Target, bacterial large ribosomal subunit protein uL29: MKAEEIRTKTLDELEGQLGDLKKEQFNLRFQKATGQLENVARVRQVRRDIARVKTIAAQKRAEKK

Starting VH and VL: VH: QVQLQQSGGGLVQPGGSMKIFCAASGFPLSKYGTDWVRQSPEKGLEWVAEIRPEWAGSETYYAESVKGRFTITRDDSKSRMSLQMNSLRAEDTGIYYCSGRKYFIRYWGQGTTVTVSS VL: DIQLTQTPLSLPVSLGDQASISCRSSQSLLQYDFENWFHWYLQKPGQSPKLLIYKVSKRASGVPDRFSGSGSGTDFTLKISSVEAEDLGVYFCSQDFIGLTFGGGTKLEIK

Co-folded model of the target and the binder:
Amino acid sequence: MKAEEIRTKTLDELEGQLGDLKKEQFNLRFQKATGQLENVARVRQVRRDIARVKTIAAQKRAEKK
Amino acid sequence: QVQLQQSGGGLVQPGGSMKIFCAASGFPLSKYGTDWVRQSPEKGLEWVAEIRPEWAGSETYYAESVKGRFTITRDDSKSRMSLQMNSLRAEDTGIYYCSGRKYFIRYWGQGTTVTVSS
Amino acid sequence: DIQLTQTPLSLPVSLGDQASISCRSSQSLLQYDFENWFHWYLQKPGQSPKLLIYKVSKRASGVPDRFSGSGSGTDFTLKISSVEAEDLGVYFCSQDFIGLTFGGGTKLEIK
Repeated sequence: MKAEEIRTKTLDELEGQLGDLKKEQFNLRFQKATGQLENVARVRQVRRDIARVKTIAAQKRAEKK
Repeated sequence: QVQLQQSGGGLVQPGGSMKIFCAASGFPLSKYGTDWVRQSPEKGLEWVAEIRPEWAGSETYYAESVKGRFTITRDDSKSRMSLQMNSLRAEDTGIYYCSGRKYFIRYWGQGTTVTVSS
Repeated sequence: DIQLTQTPLSLPVSLGDQASISCRSSQSLLQYDFENWFHWYLQKPGQSPKLLIYKVSKRASGVPDRFSGSGSGTDFTLKISSVEAEDLGVYFCSQDFIGLTFGGGTKLEIK
């Protein structure tokens, strides 16, 4: 997920997207704990996407004084 | 505007099969997760099946009561989700809703009735 | 698996009464922002469920301010300050984070 694409979203959309990513992170942690995880790269990608969305949301909040 | 238009349904005998459909407009099915939820007087609203968005691997999940009998599929080129229901039982009777979630907001189809009876 | 228990199952009222509906979660929703996924729906006869309150307390678009939601952790409440005829129907709480689960419903009906 590219930072440029994330920046086009509203704060409400970013909060919702963060929620979707956290749900997927929870699902992947469960799959790993039960030995069902097939796509290890997705764990890393989801973690990176969460961090990117959080950073851009913080930047947008700072712009809206 | 988001619309989820359902079709199919009706009367079927126990042990029979049926396929129901959900056509979406204004809601990209591959981008957001979608579900089937059914409603009966005995159990109320009951989640049935989910297909995850493409970025989450399009994985499918089923309620234990339907696992092995029901199959959820998505056809992105037709903007359509479907539920194949096999080995139907009387307890599968109810109103079936397709549902899609865009962030915190869940959208619902109009419902289609499935009646499993002799 | 998160179970949601609604009370009461039936709530007879007169028009203009205050109404209060409770929903209790089998486990706390304070973790992982789970409360952001706690919602209330209204289902009128012959219709699909419609979103009423999302994220515990936020009114969906077009929902009158006589509806309010509150709660935290395991206990959540929907209040209607003055019931109108269009408010009659069945109310459901839901959680949408660990699976999708619903309360058993509360029928708001005229005495």

The target is a small, largely helical protein of the bacterial ribosome. The binder is an antibody Fv, numbered sequentially along each chain. All claims about binding rest on a score computed for the modelled interface; the structures are computed too, and nothing here is measured.

The site lies mostly on the target's helices and is rich in charge. Acidic Glu13, Glu15, Asp20 and Glu24 sit among basic Lys22, Lys23 and Arg42, with Lys9 in a nearby loop and glycines at 16 and 19. In the starting model, VH Arg52 and Arg101 form salt bridges with target Glu24 and Asp20, while VH Glu59 pairs with target Arg42. VH Trp55 lies over target Asp20, Leu21 and Glu24; VH Tyr103 and Phe104 cover the stretch from Glu13 to Gln17. On the other chain, VL Asp33 and Asp96 pair with target Lys22 and Lys23, VL Lys55 pairs with Glu15, VL Trp37 covers Gly19, and VL Phe97 and Ile98 reach Lys22, Lys23 and Phe26. This design is the first baseline.

## Round 1: R52F, R101Y and Y103F in VH

Together, R52F in CDR-H2 with R101Y and Y103F in CDR-H3 are expected to hurt binding badly, and the baseline stays. In the baseline, Arg52 and Arg101 hold target Glu24 and Asp20 through salt bridges, and Tyr103 rests against Glu13, Gly16 and Gln17. The edited complex is not modelled reliably enough to read new contacts. A likely factor is the loss of two positive charges facing acidic residues, though the edits are not separated.

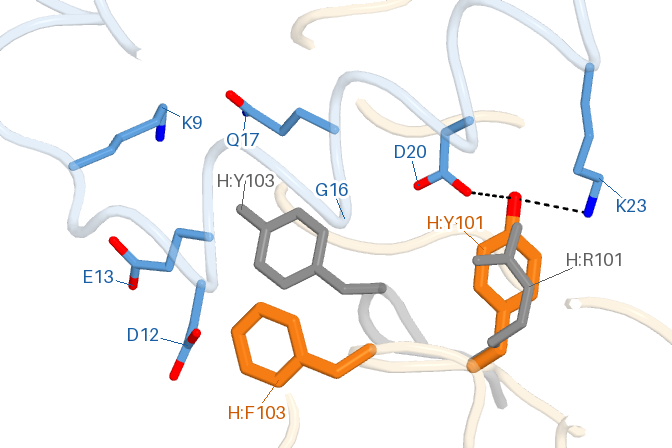
VH Y103F and R101Y near target Glu13, Gly16, Gln17 and Asp20, with the old side chains in gray, the new ones in orange and the target's residues in blue. Dashes in these pictures mark polar contacts in a single prediction; only those that persist from model to model count as bonds in the text.

## Round 2: Y103I in VH, Y32F in VL

The pair Y103I and Y32F is disfavored by the calculation, by a plain margin, so neither edit is kept. VH Tyr103 lies against target Glu13, Gly16 and Gln17, whereas VL Tyr32, in CDR-L1, only grazes target Phe26. The model gives no dependable placement for either replacement. Isoleucine lacks tyrosine's aromatic ring and hydroxyl, which may suit this mostly polar patch less well.

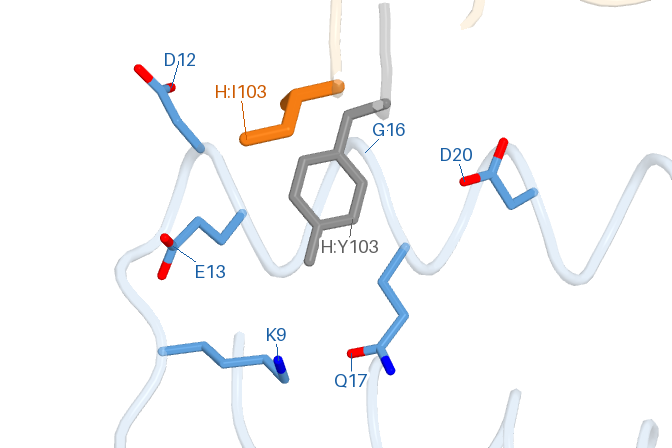
VH Y103I beside target Lys9, Glu13, Gly16 and Gln17.

## Round 3: W55D and F104Y in VH, W37L in VL

This trio is expected to hurt binding severely, and the baseline is unchanged. VH Trp55 covers target Asp20, Leu21 and Glu24; VH Phe104 sits on Glu15 and Gly16; VL Trp37, a framework residue, lies on Gly19. The new contacts cannot be read with any trust. Aspartate at VH 55 would bring negative charge towards target Asp20 and Glu24, a plausible source of repulsion, but the round cannot divide the loss among its edits.

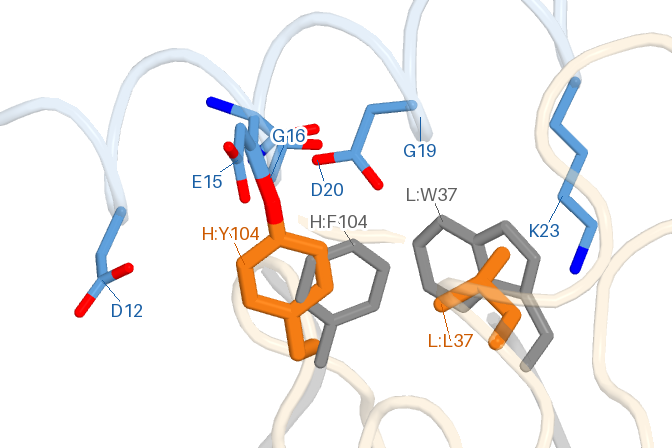
VH F104Y and VL W37L near target Glu15, Gly16, Gly19 and Asp20.

## Round 4: W55Y in VH, N36L in VL

W55Y with N36L leaves the predicted binding essentially level, and the baseline is retained. VH Trp55 gives up target Asp20, Leu21 and Glu24, and the new Tyr55 rests on Arg42 instead. VL Asn36, at best marginal beside Glu15, becomes a leucine with no lasting contact. VL Trp37 gains Asp20, but VH Ala56 loses Glu24 and its backbone hydrogen bond to Arg42, and VH Glu59 loses its salt bridge with Arg42. These gains and losses may roughly cancel.

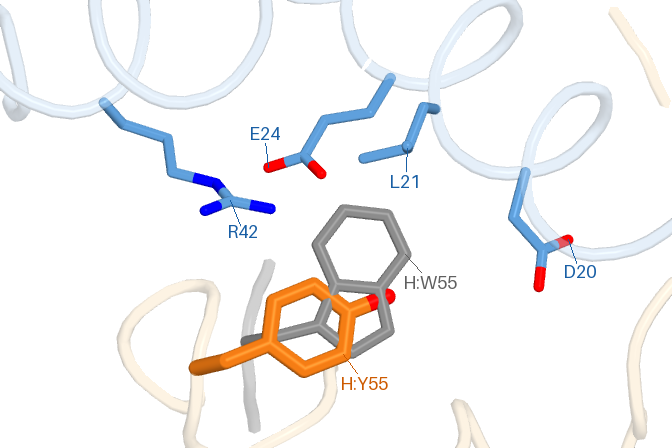
VH W55Y near target Asp20, Leu21, Glu24 and Arg42.

## Round 5: W55Y in VH, Q31D and W37F in VL

Here W55Y is joined by Q31D and W37F, and the calculation disfavors the set plainly; the baseline holds. VH Trp55 and VL Trp37 supply contacts with target Asp20, Leu21, Glu24 and Gly19, while VL Gln31 has no settled partner. The edited interface is too uncertain to interpret, so the contacts do not explain the drop.

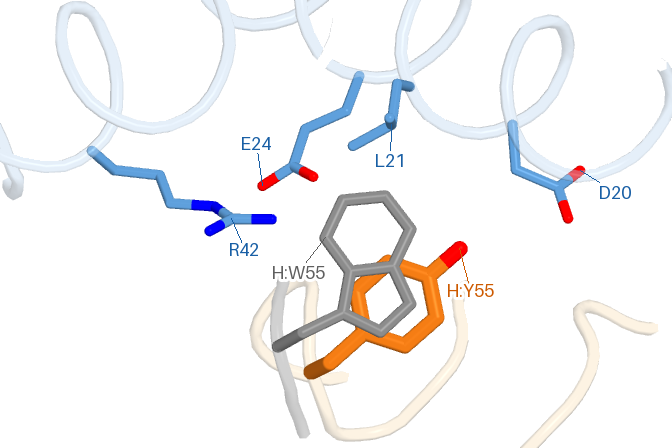
VH W55Y in the three-edit variant, with target Asp20, Leu21, Glu24 and Arg42.

## Round 6: W55Y in VH, W37F in VL

Without Q31D, W55Y and W37F are still expected to hurt, again plainly, so that aspartate is not needed to account for the previous loss. The baseline remains. VH Tyr55 now makes only slight contact with target Asp20 and Arg42, while VL Phe37 still covers Gly19. Elsewhere, VH Arg52 loses its salt bridge with Glu24, and VH Ala56 loses both Glu24 and its backbone hydrogen bond to Arg42. The weaker charge pairing is a reasonable suspect.

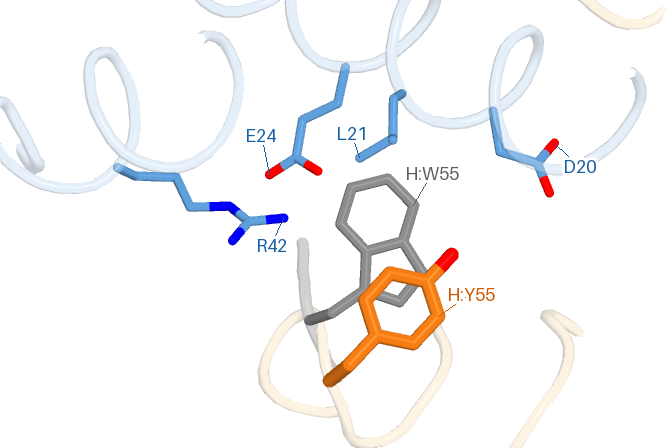
VH W55Y in the two-edit variant, with target Asp20, Leu21, Glu24 and Arg42.

## Round 7: L29M and G33S in VH

L29M and G33S, both in CDR-H1, are favored by the calculation, with a plain gain, and both carry into a new baseline. Neither position holds a lasting target contact before or after. What changes is nearby: VH Lys31 no longer sits close to target Lys9, and VH Ala56 no longer rests on Glu24. Relief of like-charge repulsion at Lys31 may contribute, but the contacts explain the gain only in part.

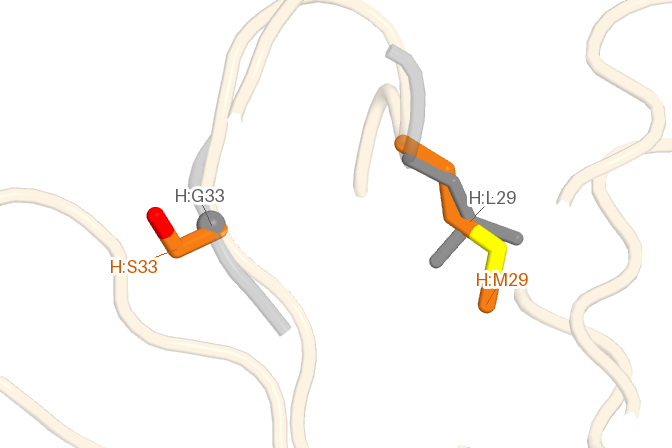
VH L29M and G33S, where no target residue is close enough to be drawn.

## Round 8: W55Y in VH, Y32F and E35S in VL

On the new baseline, W55Y returns with Y32F and E35S, and the set is expected to help greatly; all three edits join the baseline. VH Trp55 leaves target Asp20, Leu21 and Glu24, and Tyr55 settles against Met1 and Arg42, with a hydrogen bond to Gln17 and a backbone hydrogen bond to Arg42. The VL edits, both in CDR-L1, touch nothing lastingly.

VH Glu59 exchanges its salt bridge with Arg42 for a hydrogen bond to Asn39, and VL Phe97 gains a backbone hydrogen bond to Asn27. VH Ala56 loses its backbone hydrogen bond to Arg42, and VH Tyr61 its hydrogen bond to Asn27. Tyrosine's mix of ring and hydroxyl plausibly suits this polar corner, but the VL edits may share in the gain.

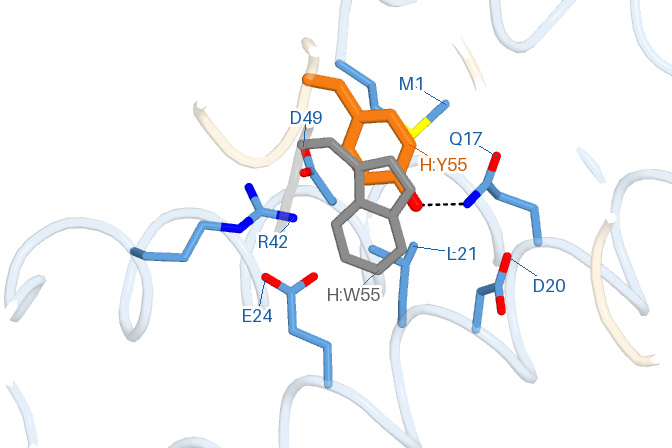
VH W55Y near target Met1, Gln17, Glu24 and Arg42.

## Round 9: Y103L in VH, F97L in VL

Y103L and F97L are strongly disfavored by the calculation, and the baseline keeps both aromatics. VH Tyr103 now also hydrogen-bonds target Lys9 while covering Glu13, Gly16 and Gln17; Leu103 retains only Gly16. VL Leu97 keeps Phe26 and the backbone hydrogen bond to Asn27 but loses Lys23. VH Tyr55 also loses its packing against Arg42, and VH Phe104 its contacts with Gly16 and Gly19. Leucine cannot replace the hydroxyl of Tyr103, which probably matters beside Lys9.

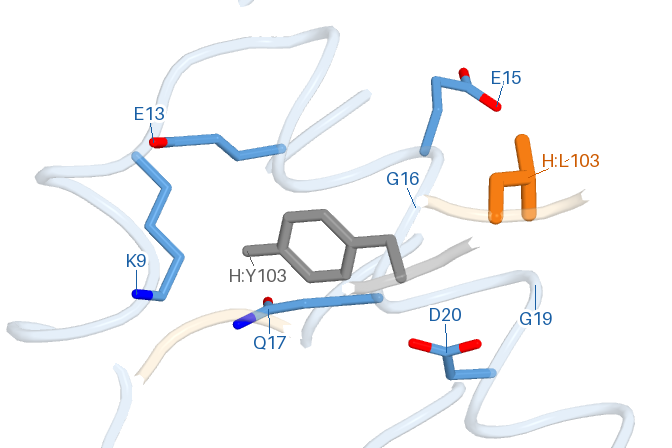
VH Y103L near target Lys9, Glu13, Gly16 and Gln17.

## Round 10: F104Y and I105V in VH

F104Y and I105V, neighbors in CDR-H3, are expected to help, by a plain margin, and both enter the baseline. Phe104 rests on target Gly16 and Gly19; Tyr104 instead makes a hydrogen bond to Glu15. Position 105 has no lasting target contact as either isoleucine or valine. A polar partner for acidic Glu15 is a sensible explanation, although the valine's share is unknown.

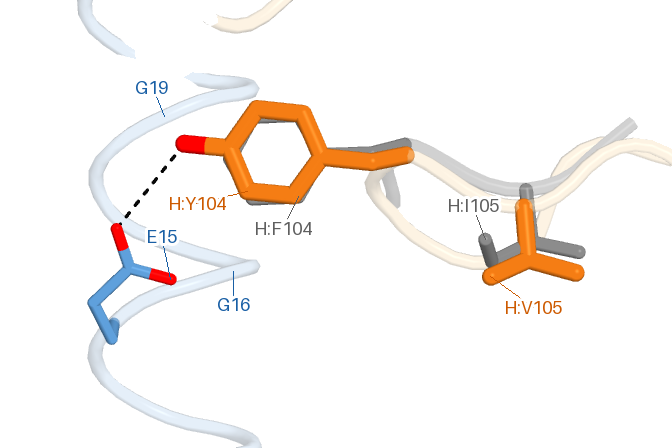
VH F104Y and I105V near target Glu15, Gly16 and Gly19.

## Round 11: Y55H in VH, G99H in VL

The histidine pair, Y55H and G99H, is expected to hurt badly, leaving the baseline as it was. VH His55 keeps the backbone hydrogen bond to target Arg42 but loses Met1 and the hydrogen bond to Gln17. VL Gly99, in CDR-L3, merely skims Asn27, and His99 finds no stable partner. VH Glu59 loses Asn39 and VL Phe97 its backbone hydrogen bond to Asn27, while VH Tyr104 gains Gly16. The lost side-chain contacts at VH 55 probably contribute.

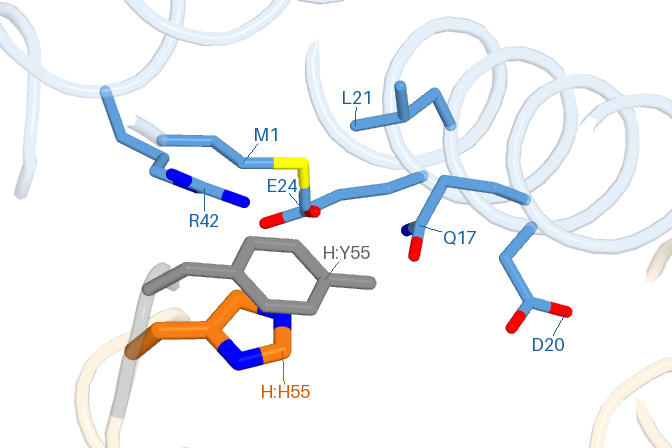
VH Y55H near target Met1, Gln17, Glu24 and Arg42.

## Round 12: Y55E and Y104D in VH, F97I in VL

Y55E, Y104D and F97I are heavily disfavored by the calculation, and none is adopted. The baseline has VH Tyr55 on target Met1, Gln17 and Arg42, VH Tyr104 hydrogen-bonded to Glu15, and VL Phe97 against Lys23 and Phe26. The variant's own placement is unreliable. Aspartate at VH 104 would face Glu15 with the same charge, one likely problem among three edits not tested separately.

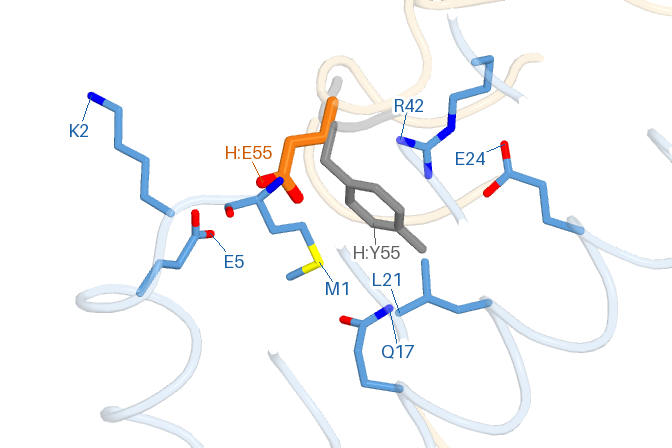
VH Y55E laid onto the earlier design's pose, with target Met1, Gln17, Glu24 and Arg42.

## Round 13: Y103K in VH, D33G in VL

Y103K with D33G is expected to hurt severely, so the baseline stands. VH Tyr103 hydrogen-bonds target Lys9 and covers Glu13, Gly16 and Gln17; VL Asp33, in CDR-L1, forms a salt bridge with Lys22. No trustworthy contacts emerge for the replacements. The charges offer a simple inference: lysine may repel Lys9, and glycine cannot pair with Lys22.

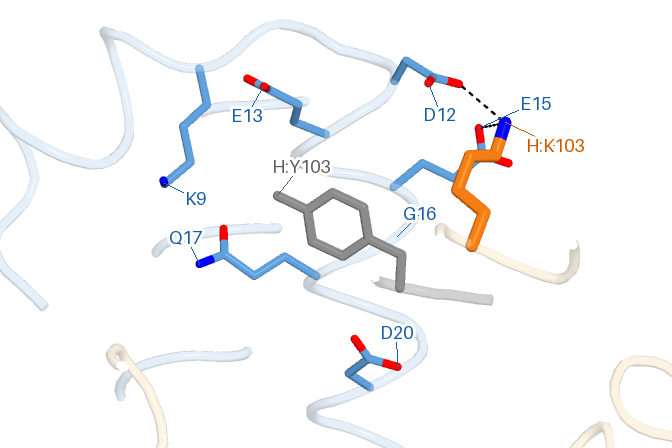
VH Y103K near target Lys9, Glu13, Gly16 and Gln17.

## Round 14: Y55F in VH, F97Y in VL

Y55F and F97Y, which remove a hydroxyl from one ring and add one to another, are strongly disfavored by the calculation. The baseline persists. VH Phe55 still lies on target Met1, touches Arg42 and keeps its backbone hydrogen bond there, but loses the hydrogen bond to Gln17. VL Tyr97 preserves the contacts of Phe97, and VL Phe32 gains Phe26. VH Arg52 now sits near Arg42, an unhelpful like-charge approach. The missing hydroxyl at VH 55 may matter, yet so large a drop is not fully explained.

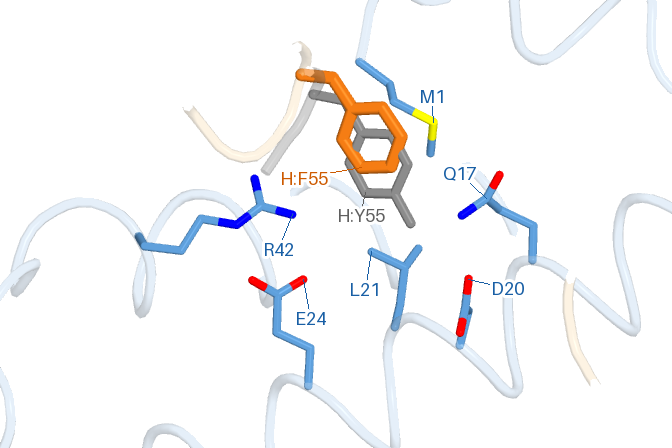
VH Y55F near target Met1, Gln17, Glu24 and Arg42.

## Round 15: Y55L in VH, D33V in VL

Y55L and D33V are expected to hurt greatly, and the baseline does not move. VH Leu55 keeps only the backbone hydrogen bond to target Arg42, giving up Met1 and Gln17. VL Val33 still touches Lys22 but cannot form the salt bridge that Asp33 makes. VH Tyr61 gains a hydrogen bond to Gln31, evidently too little to compensate. Replacing polar or charged groups with plain hydrocarbon probably costs binding here.

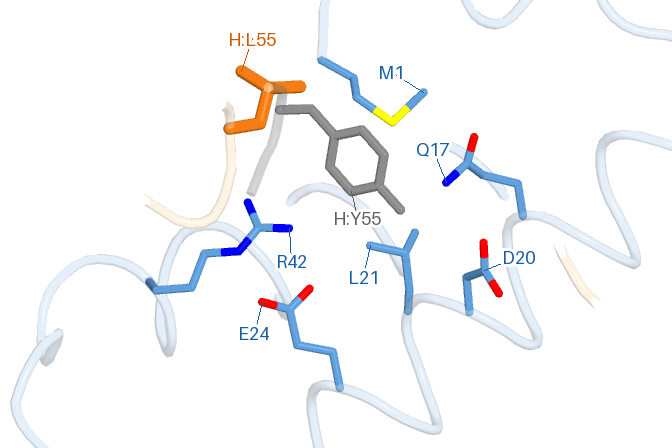
VH Y55L near target Met1, Gln17, Glu24 and Arg42.

## Round 16: M29F and Y55W in VH, W37F in VL

M29F, Y55W and W37F form a set that the calculation disfavors strongly, and the baseline is kept. VH Met29 has no lasting target contact, VH Tyr55 serves target Met1, Gln17 and Arg42, and VL Trp37 now covers Gly19, Asp20 and Lys23. The edited pose is too doubtful to show what replaces them, so the cause stays open.

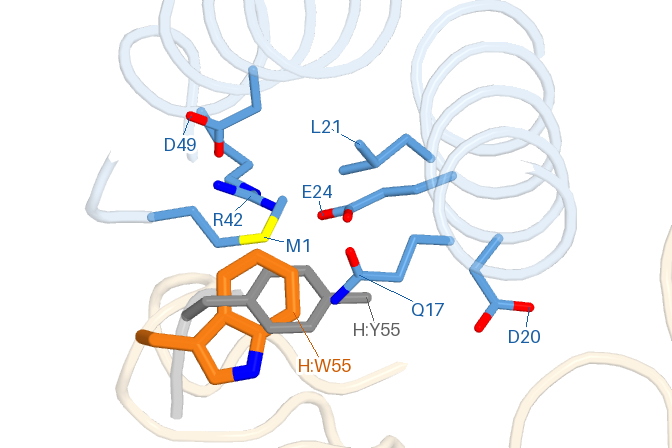
VH Y55W near target Met1, Gln17, Glu24 and Arg42.

## Round 17: M29F in VH, W37F in VL

With Tyr55 left in place, M29F and W37F are still expected to hurt badly; Y55W is therefore not needed to explain the preceding loss. The baseline stays. VL Trp37 spans target Gly19, Asp20 and Lys23, and phenylalanine's smaller ring system may cover them less fully. The uncertain model cannot confirm this, and M29F may share the blame.

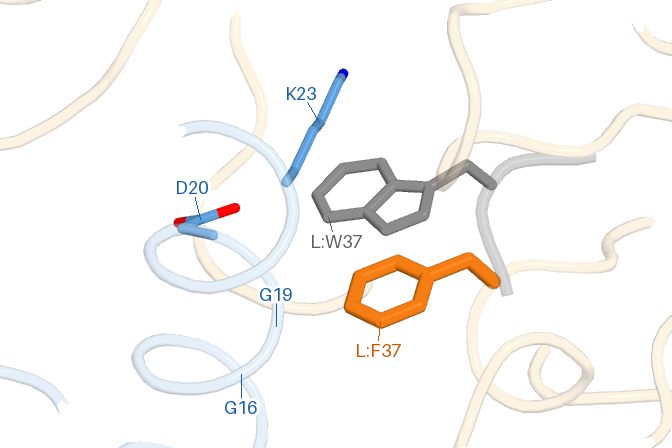
VL W37F near target Gly16, Gly19, Asp20 and Lys23.

## The final design

The overall best is the baseline set in Round 10. It carries L29M, G33S, W55Y, F104Y and I105V in VH, with Y32F and E35S in VL. Its interface is modelled with confidence, and its predicted binding is far better than that of the start.

Final VH and VL: VH: QVQLQQSGGGLVQPGGSMKIFCAASGFPMSKYSTDWVRQSPEKGLEWVAEIRPEYAGSETYYAESVKGRFTITRDDSKSRMSLQMNSLRAEDTGIYYCSGRKYYVRYWGQGTTVTVSS VL: DIQLTQTPLSLPVSLGDQASISCRSSQSLLQFDFSNWFHWYLQKPGQSPKLLIYKVSKRASGVPDRFSGSGSGTDFTLKISSVEAEDLGVYFCSQDFIGLTFGGGTKLEIK

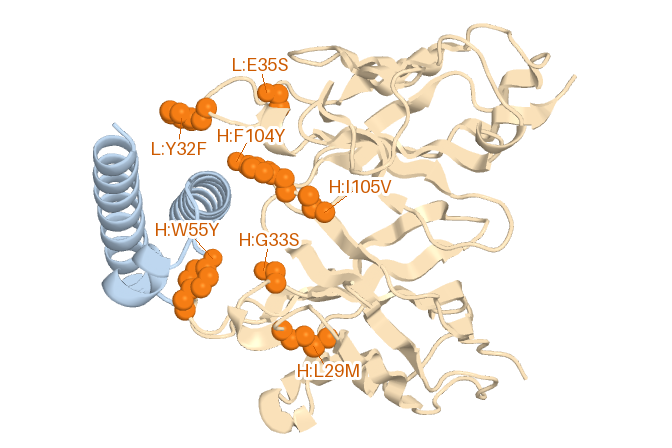
The whole final complex, with the target in pale blue, the binder in pale orange and the side chains that differ from the start as orange spheres.

## What this target wants from a binder

The predictions favor aromatic side chains that also carry a polar group along the VH face. At VH 55, tyrosine reaches target Met1, Gln17 and Arg42, and every later set replacing it, with His, Glu, Phe, Leu or Trp, fares far worse. Its value depends on context, since W55Y does not help in the starting background. At VH 103, tyrosine serves Lys9, Glu13, Gly16 and Gln17; sets with Phe, Ile, Leu or Lys all lose. At VH 104, tyrosine suits Glu15 in the later background, though its gain came with I105V, and an earlier set containing F104Y fared far worse.

Charge should be complementary. VH Arg52 and Arg101 answer target Glu24 and Asp20, while VL Asp33 answers Lys22; the sets that remove these charges are all disfavored. VL Lys55 and Asp96 make similar pairings with Glu15 and Lys23, but remain untested. In VL, a broad tryptophan at 37 appears preferable to Phe or Leu over Gly19, and phenylalanine at 97 looks the safest choice near Lys23 and Phe26.

The patterns to avoid are like charges facing each other, and small or purely hydrocarbon side chains where a ring, hydroxyl or charge now works. Nearly all these edits were tried in company, so each preference is a computed tendency, not a proven rule.